How does a binder grip a patch of strands and loops where much of the surface is backbone and small side chains? This site, on a cupin type-2 domain-containing protein from unclassified Candidatus Rokubacteria, offers glycines and serines, a few hydrophobic residues, and an arginine and a glutamate whose opposite charges lie close together.

The target sequence is: MKWQVGQVLKSIEHRGGRVSLHFRHRDLEVMVVEVEGGSSLVDPSLWGRSSWHLVLQGQAAFHLGNTRWELLPEESVTVDSSTPYTIVNLSPERLRLLSIVRGGSPEVEGR

The starting binder is a nanobody of 117 residues: DVQLVESGGGVVQPGGSLRLSCVASGYSISSFIMGWYRQAPGKEREKVAHIYDDGRTNYADSAKGRFTISRDESKNTVYLQMNSLRPEDTAAYYCRANVIYTGEDYWGQGTLVTVSS

The predicted pose of the binder on its target:
């Protein structure tokens, strides 16, 4: 199935950004995360799940408590399922990430 | 509770300079991405500059080379030094604090800058 530009399964606006769900299959979700310049994005729905984030545009900082990882375009980071984090746009342009998120285990729902 | 109070606006001739100040209370500015925004009559509010918790800065193209954002943590204050002012810089200037760990925004009441020619 082809997905055209602007076609997303779900889009959530947050303070300073947006999270758009592009693909979901089983416990796998593929998202585009956007953060405005001079802003941070907090999305608790990302916490408690393992994730991988690739910078498509801009520069990012991932804040995990006292730990900070900075990413340039084409750089990526993995975040384990137990770590709350925020995403900061370090660039003047809109930050865009390709984010792949998985449930912590296939049986997280317990149903 | 976070409060931001701007000062330093006024009337200046083209080519002149002004220094804006924004005093924050309630939290240390090290918890924020601090920024200056402006809104001219009939226009949308636009970014001017940001200063991050680690001191790095970003500028809008219209501000590069003329404006400098800085901070003084001991006074919990952020500054915008504006040089080589032009009539198109006429606007209300607003201080913004974006809370790094929550994404919340706080805004000042604004200070008016008028560049008359």
């Amino acid at each position: 199935m082809k997905w055209q530009v602007g076609q997303v399964l779900k889009s959530i606006e947050h303070r300073g950004g947006r999270v758009s769900l592009h693909f979901r299959h089983r416990d796998l979700e593929v998202m585009v995360v956007e953060v405005e310049g001079g802003s941070s994005l907090v999305d608790p729905s990302l916490w408690g799940r393992s994730s991988w984030h690739l910078v498509l545009q801009g520069q990012a900082a991932f804040h995990l408590g006292n730990t900070r990882w900075e990413l340039l375009p084409e750089e990526s980071v993995t975040v384990d399922s137990s770590t709350p984090y925020t995403i900061v746009n370090l660039s003047p342009e809109r930050l865009r990430l390709l984010s792949i998120v998985r449930g912590g285990s296939p049986e997280v729902e317990g149903r | 509770d976070v409060q931001l109070v701007e000062s330093g606006g006024g009337v200046v001739q083209p080519g002149g300079s002004l220094r804006l100040s924004c005093v924050a209370s309630g939290y240390s500015i090290s918890s924020f991405i601090m920024g200056w925004y402006r809104q001219a009559p009939g226009k949308e509010r636009e970014k001017v500059a940001h200063i991050y918790d680690d001191g790095r800065t970003n500028y809008a193209d219209s501000a590069k080379g003329r404006f400098t954002i800085s901070r003084d943590e001991s006074k919990n204050t952020v500054y915008l030094q504006m040089n080589s002012l032009r009539p198109e810089d006429t606007a209300a200037y607003y201080c913004r604090a974006n809370v790094i760990y929550t994404g919340e925004d706080y805004w000042g009441q604004g200070t008016l800058v008028t560049v008359s020619s």

Residues are numbered sequentially along each chain, not by an antibody scheme. All structures and outcomes here are computed, not measured, and real binding may differ. Each mutant is made from and compared with the working design, the best so far.

Problem: The binder's D53, in CDR2, grazes target H63, and its G103, in CDR3, grazes target R15, S40 and V42. What would you expect from D53→P + G103→R?

Solution: Expect much weaker binding. The mutant cannot be placed reliably on the target. Adding proline and removing glycine could each strain a loop, but their effects cannot be separated here. The starting sequence remains the working design.

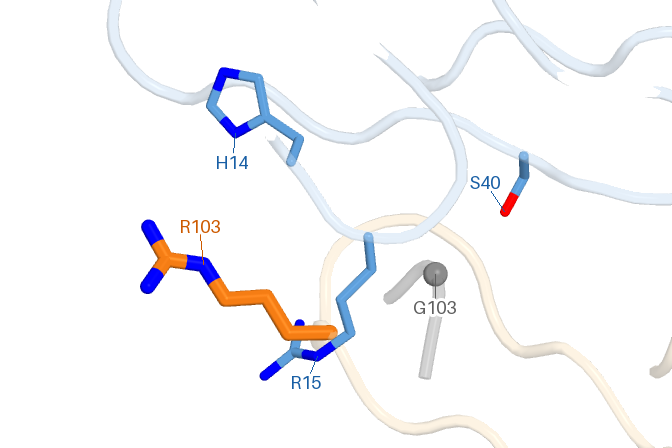
G103→R is overlaid on the earlier pose near target H14, R15 and S40, with the old side chain gray, the new one orange and target residues blue. Here and below, any dashes link polar atoms that lie close in one sampled model; only those that persist from model to model count as bonds in the text.

Problem: R56 in CDR2 forms a salt bridge with target E70 but lies near the like charge of target R68. Does R56→N improve, impair or maintain binding?

Solution: It impairs predicted binding, and no dependable complex emerges. Removing the positive charge may both cost the bridge and leave the binder's acidic D54 uncompensated beside target E70.

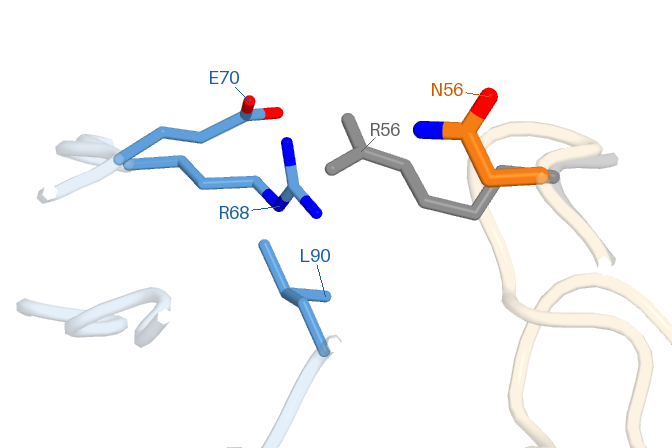
R56→N is shown with target R68, E70 and L90.

Problem: D54 in CDR2 pairs with target R68 while sitting close to the negative E70. What follows from D54→E?

Solution: Improvement, as predicted. E54 keeps both the salt bridge and the unfavorable neighbor, so the contacts do not explain the gain, though a longer side chain may position its charge more comfortably. D54→E enters the working design.

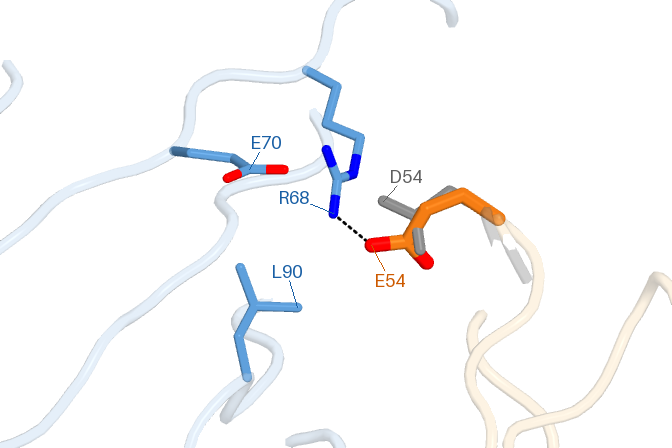
D54→E appears beside target R68, E70 and L90.

Problem: I33 in CDR1 rests against target G38 and S39. Is I33→V likely to gain or lose affinity?

Solution: It is predicted to lose a great deal, and its placement becomes uncertain. Valine is only one carbon smaller, but glycine and serine offer little side chain to meet it, so the binder probably has to supply the reach.

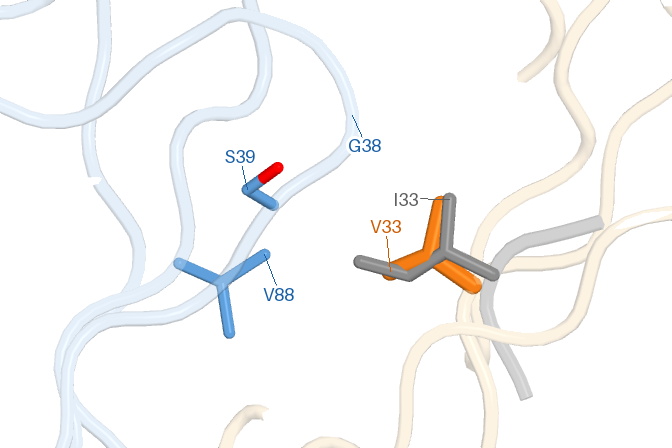
I33→V is drawn with target G38, S39 and V88.

Problem: The binder's G103 lies at the edge of contact with target R15, S40 and V42. What should happen with G103→Q alone?

Solution: Expect far weaker binding. No convincing arrangement is found for the pair. CDR3 may have no room for a side chain here, or may need a backbone shape that glycine adopts most easily.

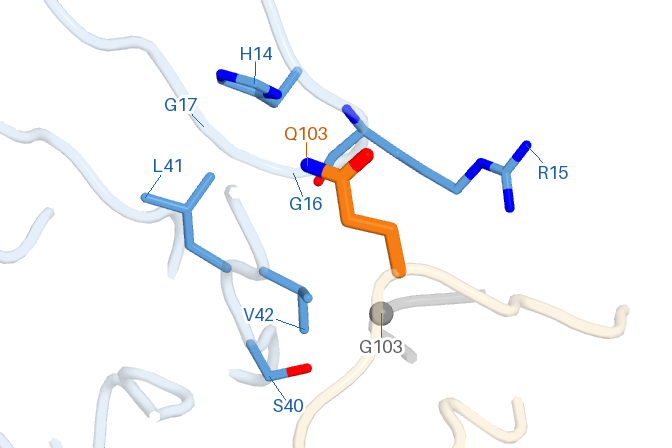
G103→Q is superimposed on the earlier pose among target residues including R15, S40 and V42.

Problem: Y101 in CDR3 leans against target H63. Would you estimate that Y101→S improves, impairs or maintains binding?

Solution: It improves modelled binding. S101 only brushes target V42 and T86, while the binder's E104 now meets target R15. Shedding the ring may let the loop settle more favorably. Y101→S joins E54 in the working design.

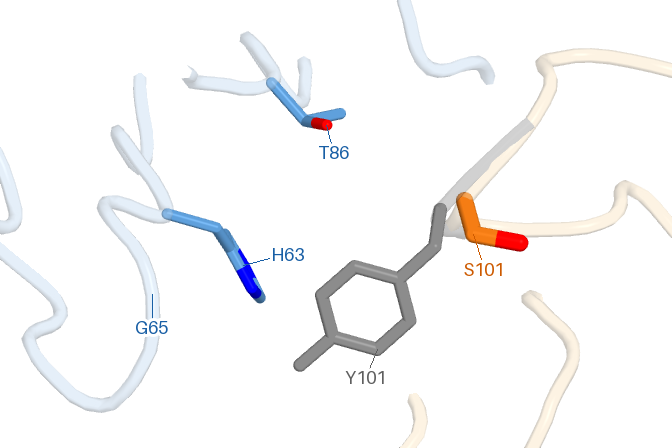
Y101→S is shown near target H63, G65 and T86.

Problem: R96 in CDR3 hydrogen-bonds to target S39 and the backbone of G38. Which word describes the consequence of R96→H?

Solution: Decline, by prediction. The binder adopts a different pose, with H96 against target W47 and P84. Histidine is shorter and usually uncharged, and probably cannot reproduce the bonds that help hold the original orientation.

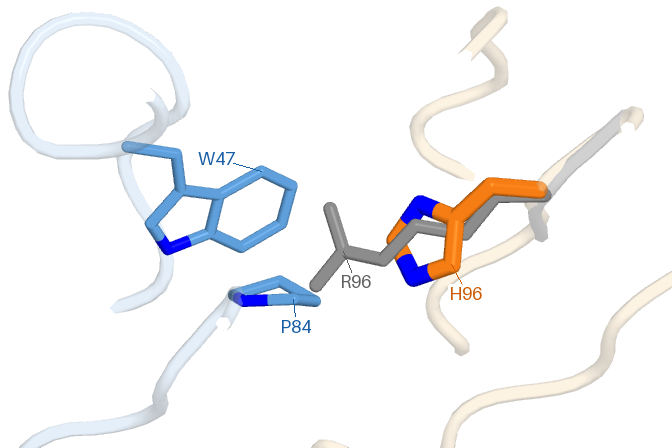
R96→H is shown by target W47 and P84, with the old binder overlaid on the new pose.

Problem: Y52 in CDR2 lies across target V88, N89 and L90 and hydrogen-bonds to the N89 backbone. What would you expect of Y52→D?

Solution: Expect much weaker binding, with no trustworthy pose to inspect. A short, charged aspartate is unlikely to cover this partly hydrophobic stretch or reach the backbone as the tyrosine hydroxyl does.

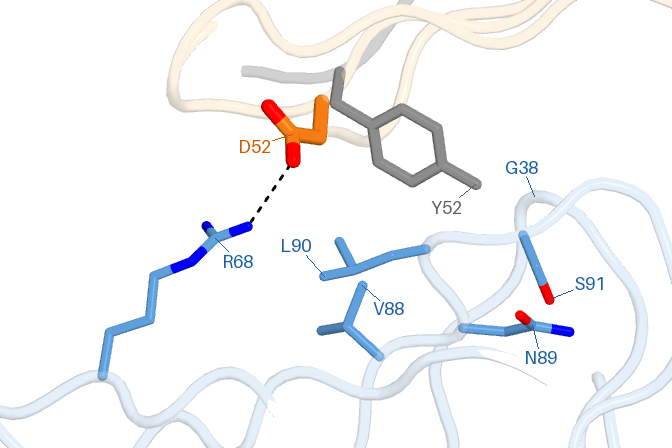
Y52→D appears with target residues including G38, V88, N89 and L90.

Problem: N58 in CDR2 hydrogen-bonds to the backbone of target L90 and touches P92. Does N58→S stand to gain or lose affinity?

Solution: It is expected to lose affinity. S58 still touches target P92, but the hydrogen bond disappears, as does the contact between binder R56 and target L90. Serine is presumably too short to reach the backbone.

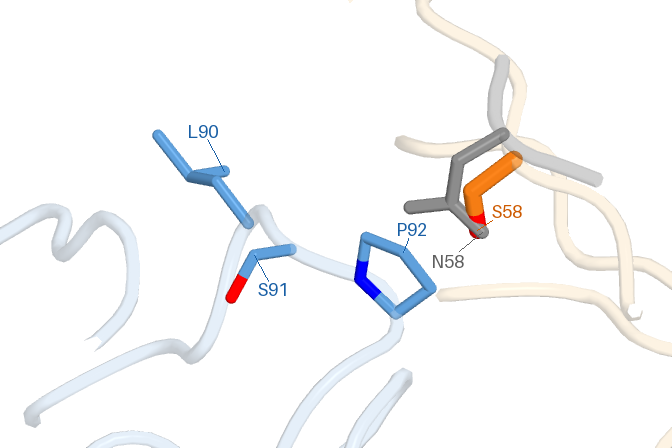
N58→S is drawn beside target L90, S91 and P92.

Problem: The binder's R56 pairs with target E70 and rests on L90, while V99 in CDR3 bonds through its backbone to target S40. Does R56→Y + V99→H improve, impair or maintain binding?

Solution: It greatly impairs predicted binding. Y56 keeps the L90 contact and H99 keeps the backbone bond. Binder E54 even gains packing against target R68, and binder R96 a bond to the target's G37 backbone. The lost salt bridge is a plausible cost, but either mutation could be responsible.

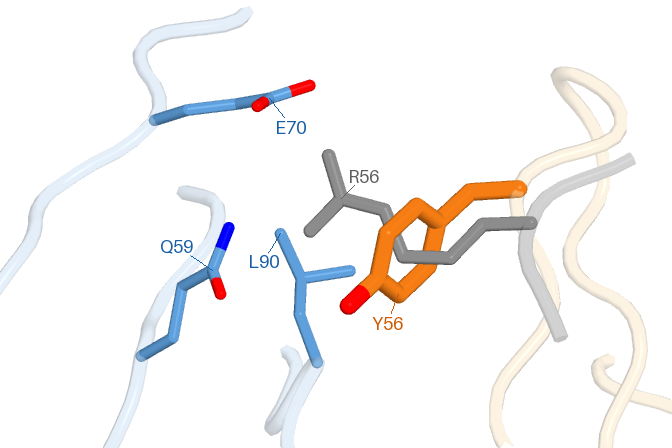
R56→Y is shown with target Q59, E70 and L90.

Problem: In the working design, the backbone of G103 now hydrogen-bonds to target S40. What does G103→M bring?

Solution: Decline, and the computed drop is steep. The binder finds no well-defined position. Hydrophobic methionine fares poorly just as polar glutamine does, which suggests a limit set by space or backbone shape.

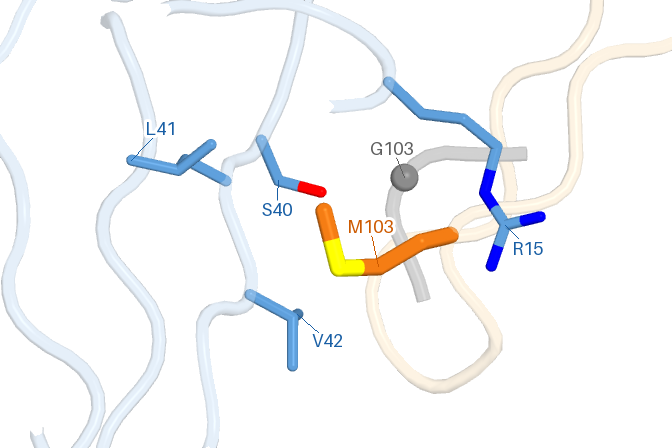
G103→M is overlaid on the earlier pose near target R15, S40, L41 and V42.

Problem: Binder Y52 covers target V88, N89 and L90 and bonds to the N89 backbone, while binder R56 contacts target E70 and L90. Is Y52→R + R56→I likely to gain or lose affinity?

Solution: A large loss is predicted, and the complex is too uncertain to interpret. The pair removes an aromatic surface and a salt bridge at once, so neither mutation can take the blame alone.

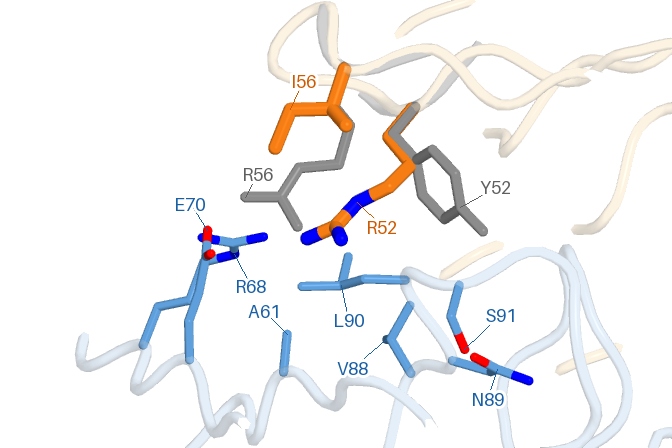
Y52→R + R56→I is superimposed on the earlier pose, with target residues including R68, E70, V88 and L90.

Problem: The binder's S101 makes only glancing contact with target V42 and T86. What would you expect from S101→L?

Solution: Expect much weaker binding. L101 skims the same residues, so the contacts leave the drop unexplained. Perhaps leucine stays exposed to water where a small polar residue suits the loop better.

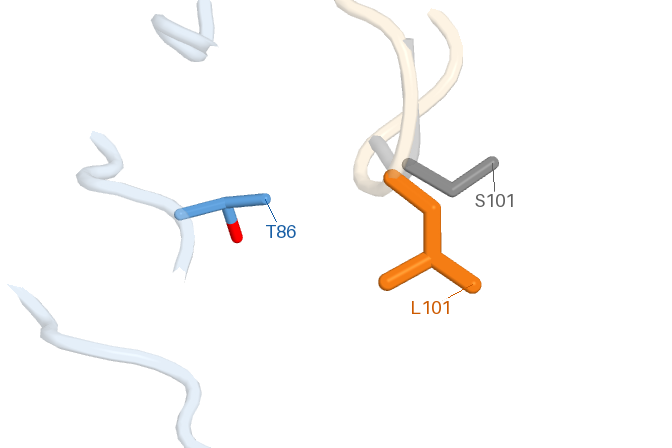
S101→L appears next to target T86.

Problem: Binder E54 pairs with target R68 near the like-charged E70, and binder R56 pairs with E70 and touches target L90. Does E54→K + R56→N improve, impair or maintain binding?

Solution: It improves predicted binding. K54 lies against target R68, and N56 hydrogen-bonds to both R68 and E70, as an amide can both accept and donate. Binder D53 takes over the salt bridge to R68. The binder's I33 and I100 gain contact with target V88 and H63 respectively, although its V99 loses the bond to target S40.

Since R56→N is unfavorable alongside D54, its value seems to depend on its neighbors. Lysine at 54 may help by removing an acid near target E70 and replacing the lost positive charge. Both mutations enter the working design.

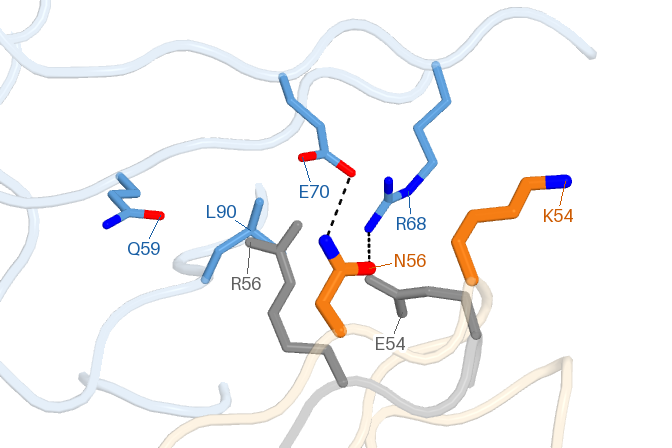
E54→K + R56→N is shown with target Q59, R68, E70 and L90.

Problem: Binder N58 bonds to the target's L90 backbone and now sits against S91 and P92. What verdict describes N58→S in this setting?

Solution: Decline is again the prediction. S58 hardly reaches these residues, and binder N56 loses its bond to target E70. In both settings, shortening residue 58 disturbs residue 56, suggesting that N58 steadies this part of CDR2.

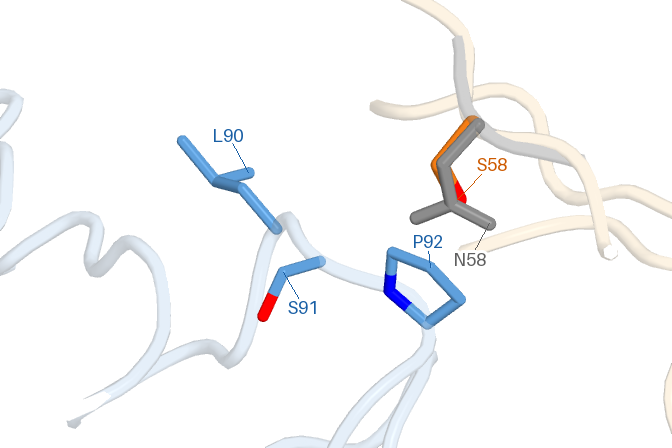
N58→S is drawn with target L90, S91 and P92.

Problem: Binder K54 rests on target R68, while N98 in CDR3 touches target S39 and hydrogen-bonds to the S40 backbone. Would K54→Y + N98→A gain or lose affinity?

Solution: It is expected to lose heavily, and no reliable binding mode appears. Alanine cannot make the amide's hydrogen bond, and tyrosine removes a positive charge near target E70. Either or both may matter.

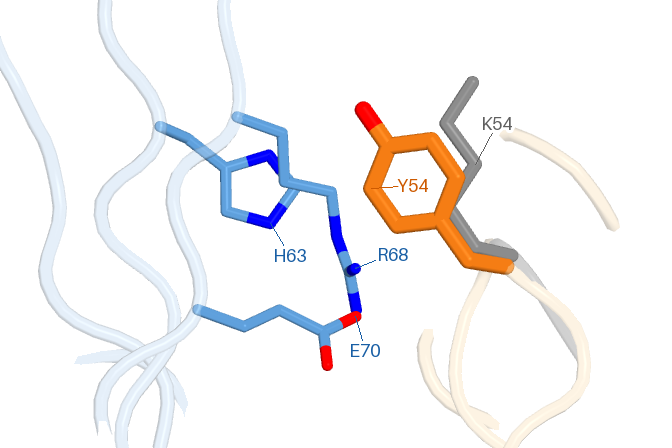
K54→Y is overlaid on the earlier pose beside target H63, R68 and E70.

Problem: The binder's N56 hydrogen-bonds to target R68 and E70. What would you expect if N56→Y were applied?

Solution: Expect far weaker binding. Y56 bonds to and lies against E70 but no longer engages R68, and new bonds from binder N98 and V99 to target S40 do not compensate. A compact amide probably fits this charged pair better than a bulky ring.

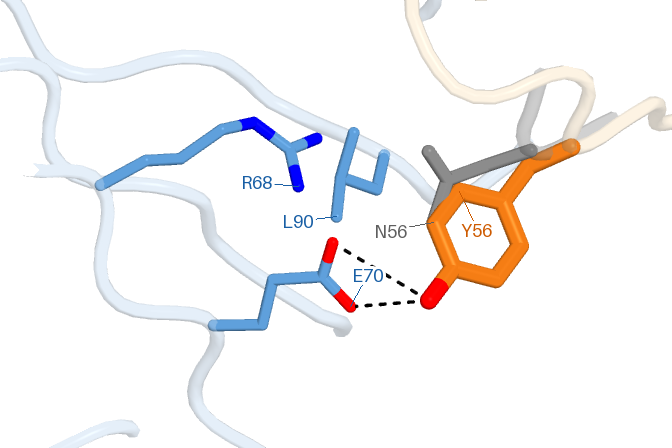
N56→Y appears with target R68, E70 and L90.

The best design overall carries D54→K + R56→N + Y101→S relative to the start. It is predicted to bind far better, though its modelled interface is only moderately certain.

Its sequence is: DVQLVESGGGVVQPGGSLRLSCVASGYSISSFIMGWYRQAPGKEREKVAHIYDKGNTNYADSAKGRFTISRDESKNTVYLQMNSLRPEDTAAYYCRANVISTGEDYWGQGTLVTVSS

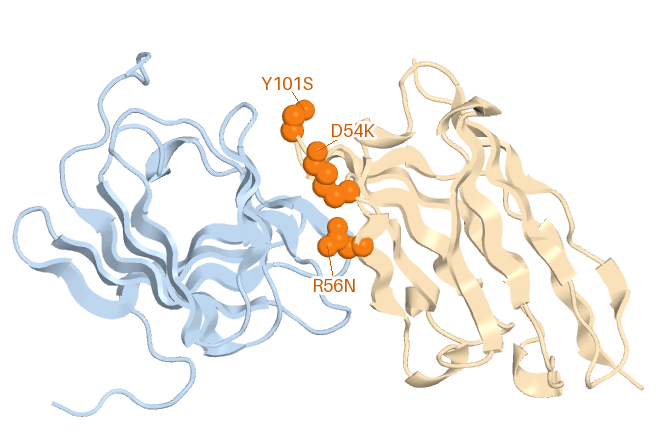
The whole final complex shows the target in pale blue and the binder in pale orange, with the side chains changed by D54→K + R56→N + Y101→S as orange spheres.

What, then, does this target want from a binder? The predictions favor side chains long enough to reach its exposed backbone. Binder Y52 bonds to target G38 and N89 while its ring covers V88 and L90, binder N58 bonds to target L90, and binder R96 holds target G38 and S39. The binder's I33 supplies close hydrophobic packing. Its N98 and I100 bond to target S40, though neither is tested alone.

At target R68 and E70, the predictions favor a matched set of binder residues: an acid at 53, lysine at 54 and a small amide at 56. In CDR3 they favor a small polar serine at 101 and glycine at 103. They disfavor shortening binder residues 33, 52, 58 or 96, placing tyrosine at 56 or leucine at 101, and removing the positive charge at 56 while 54 remains acidic.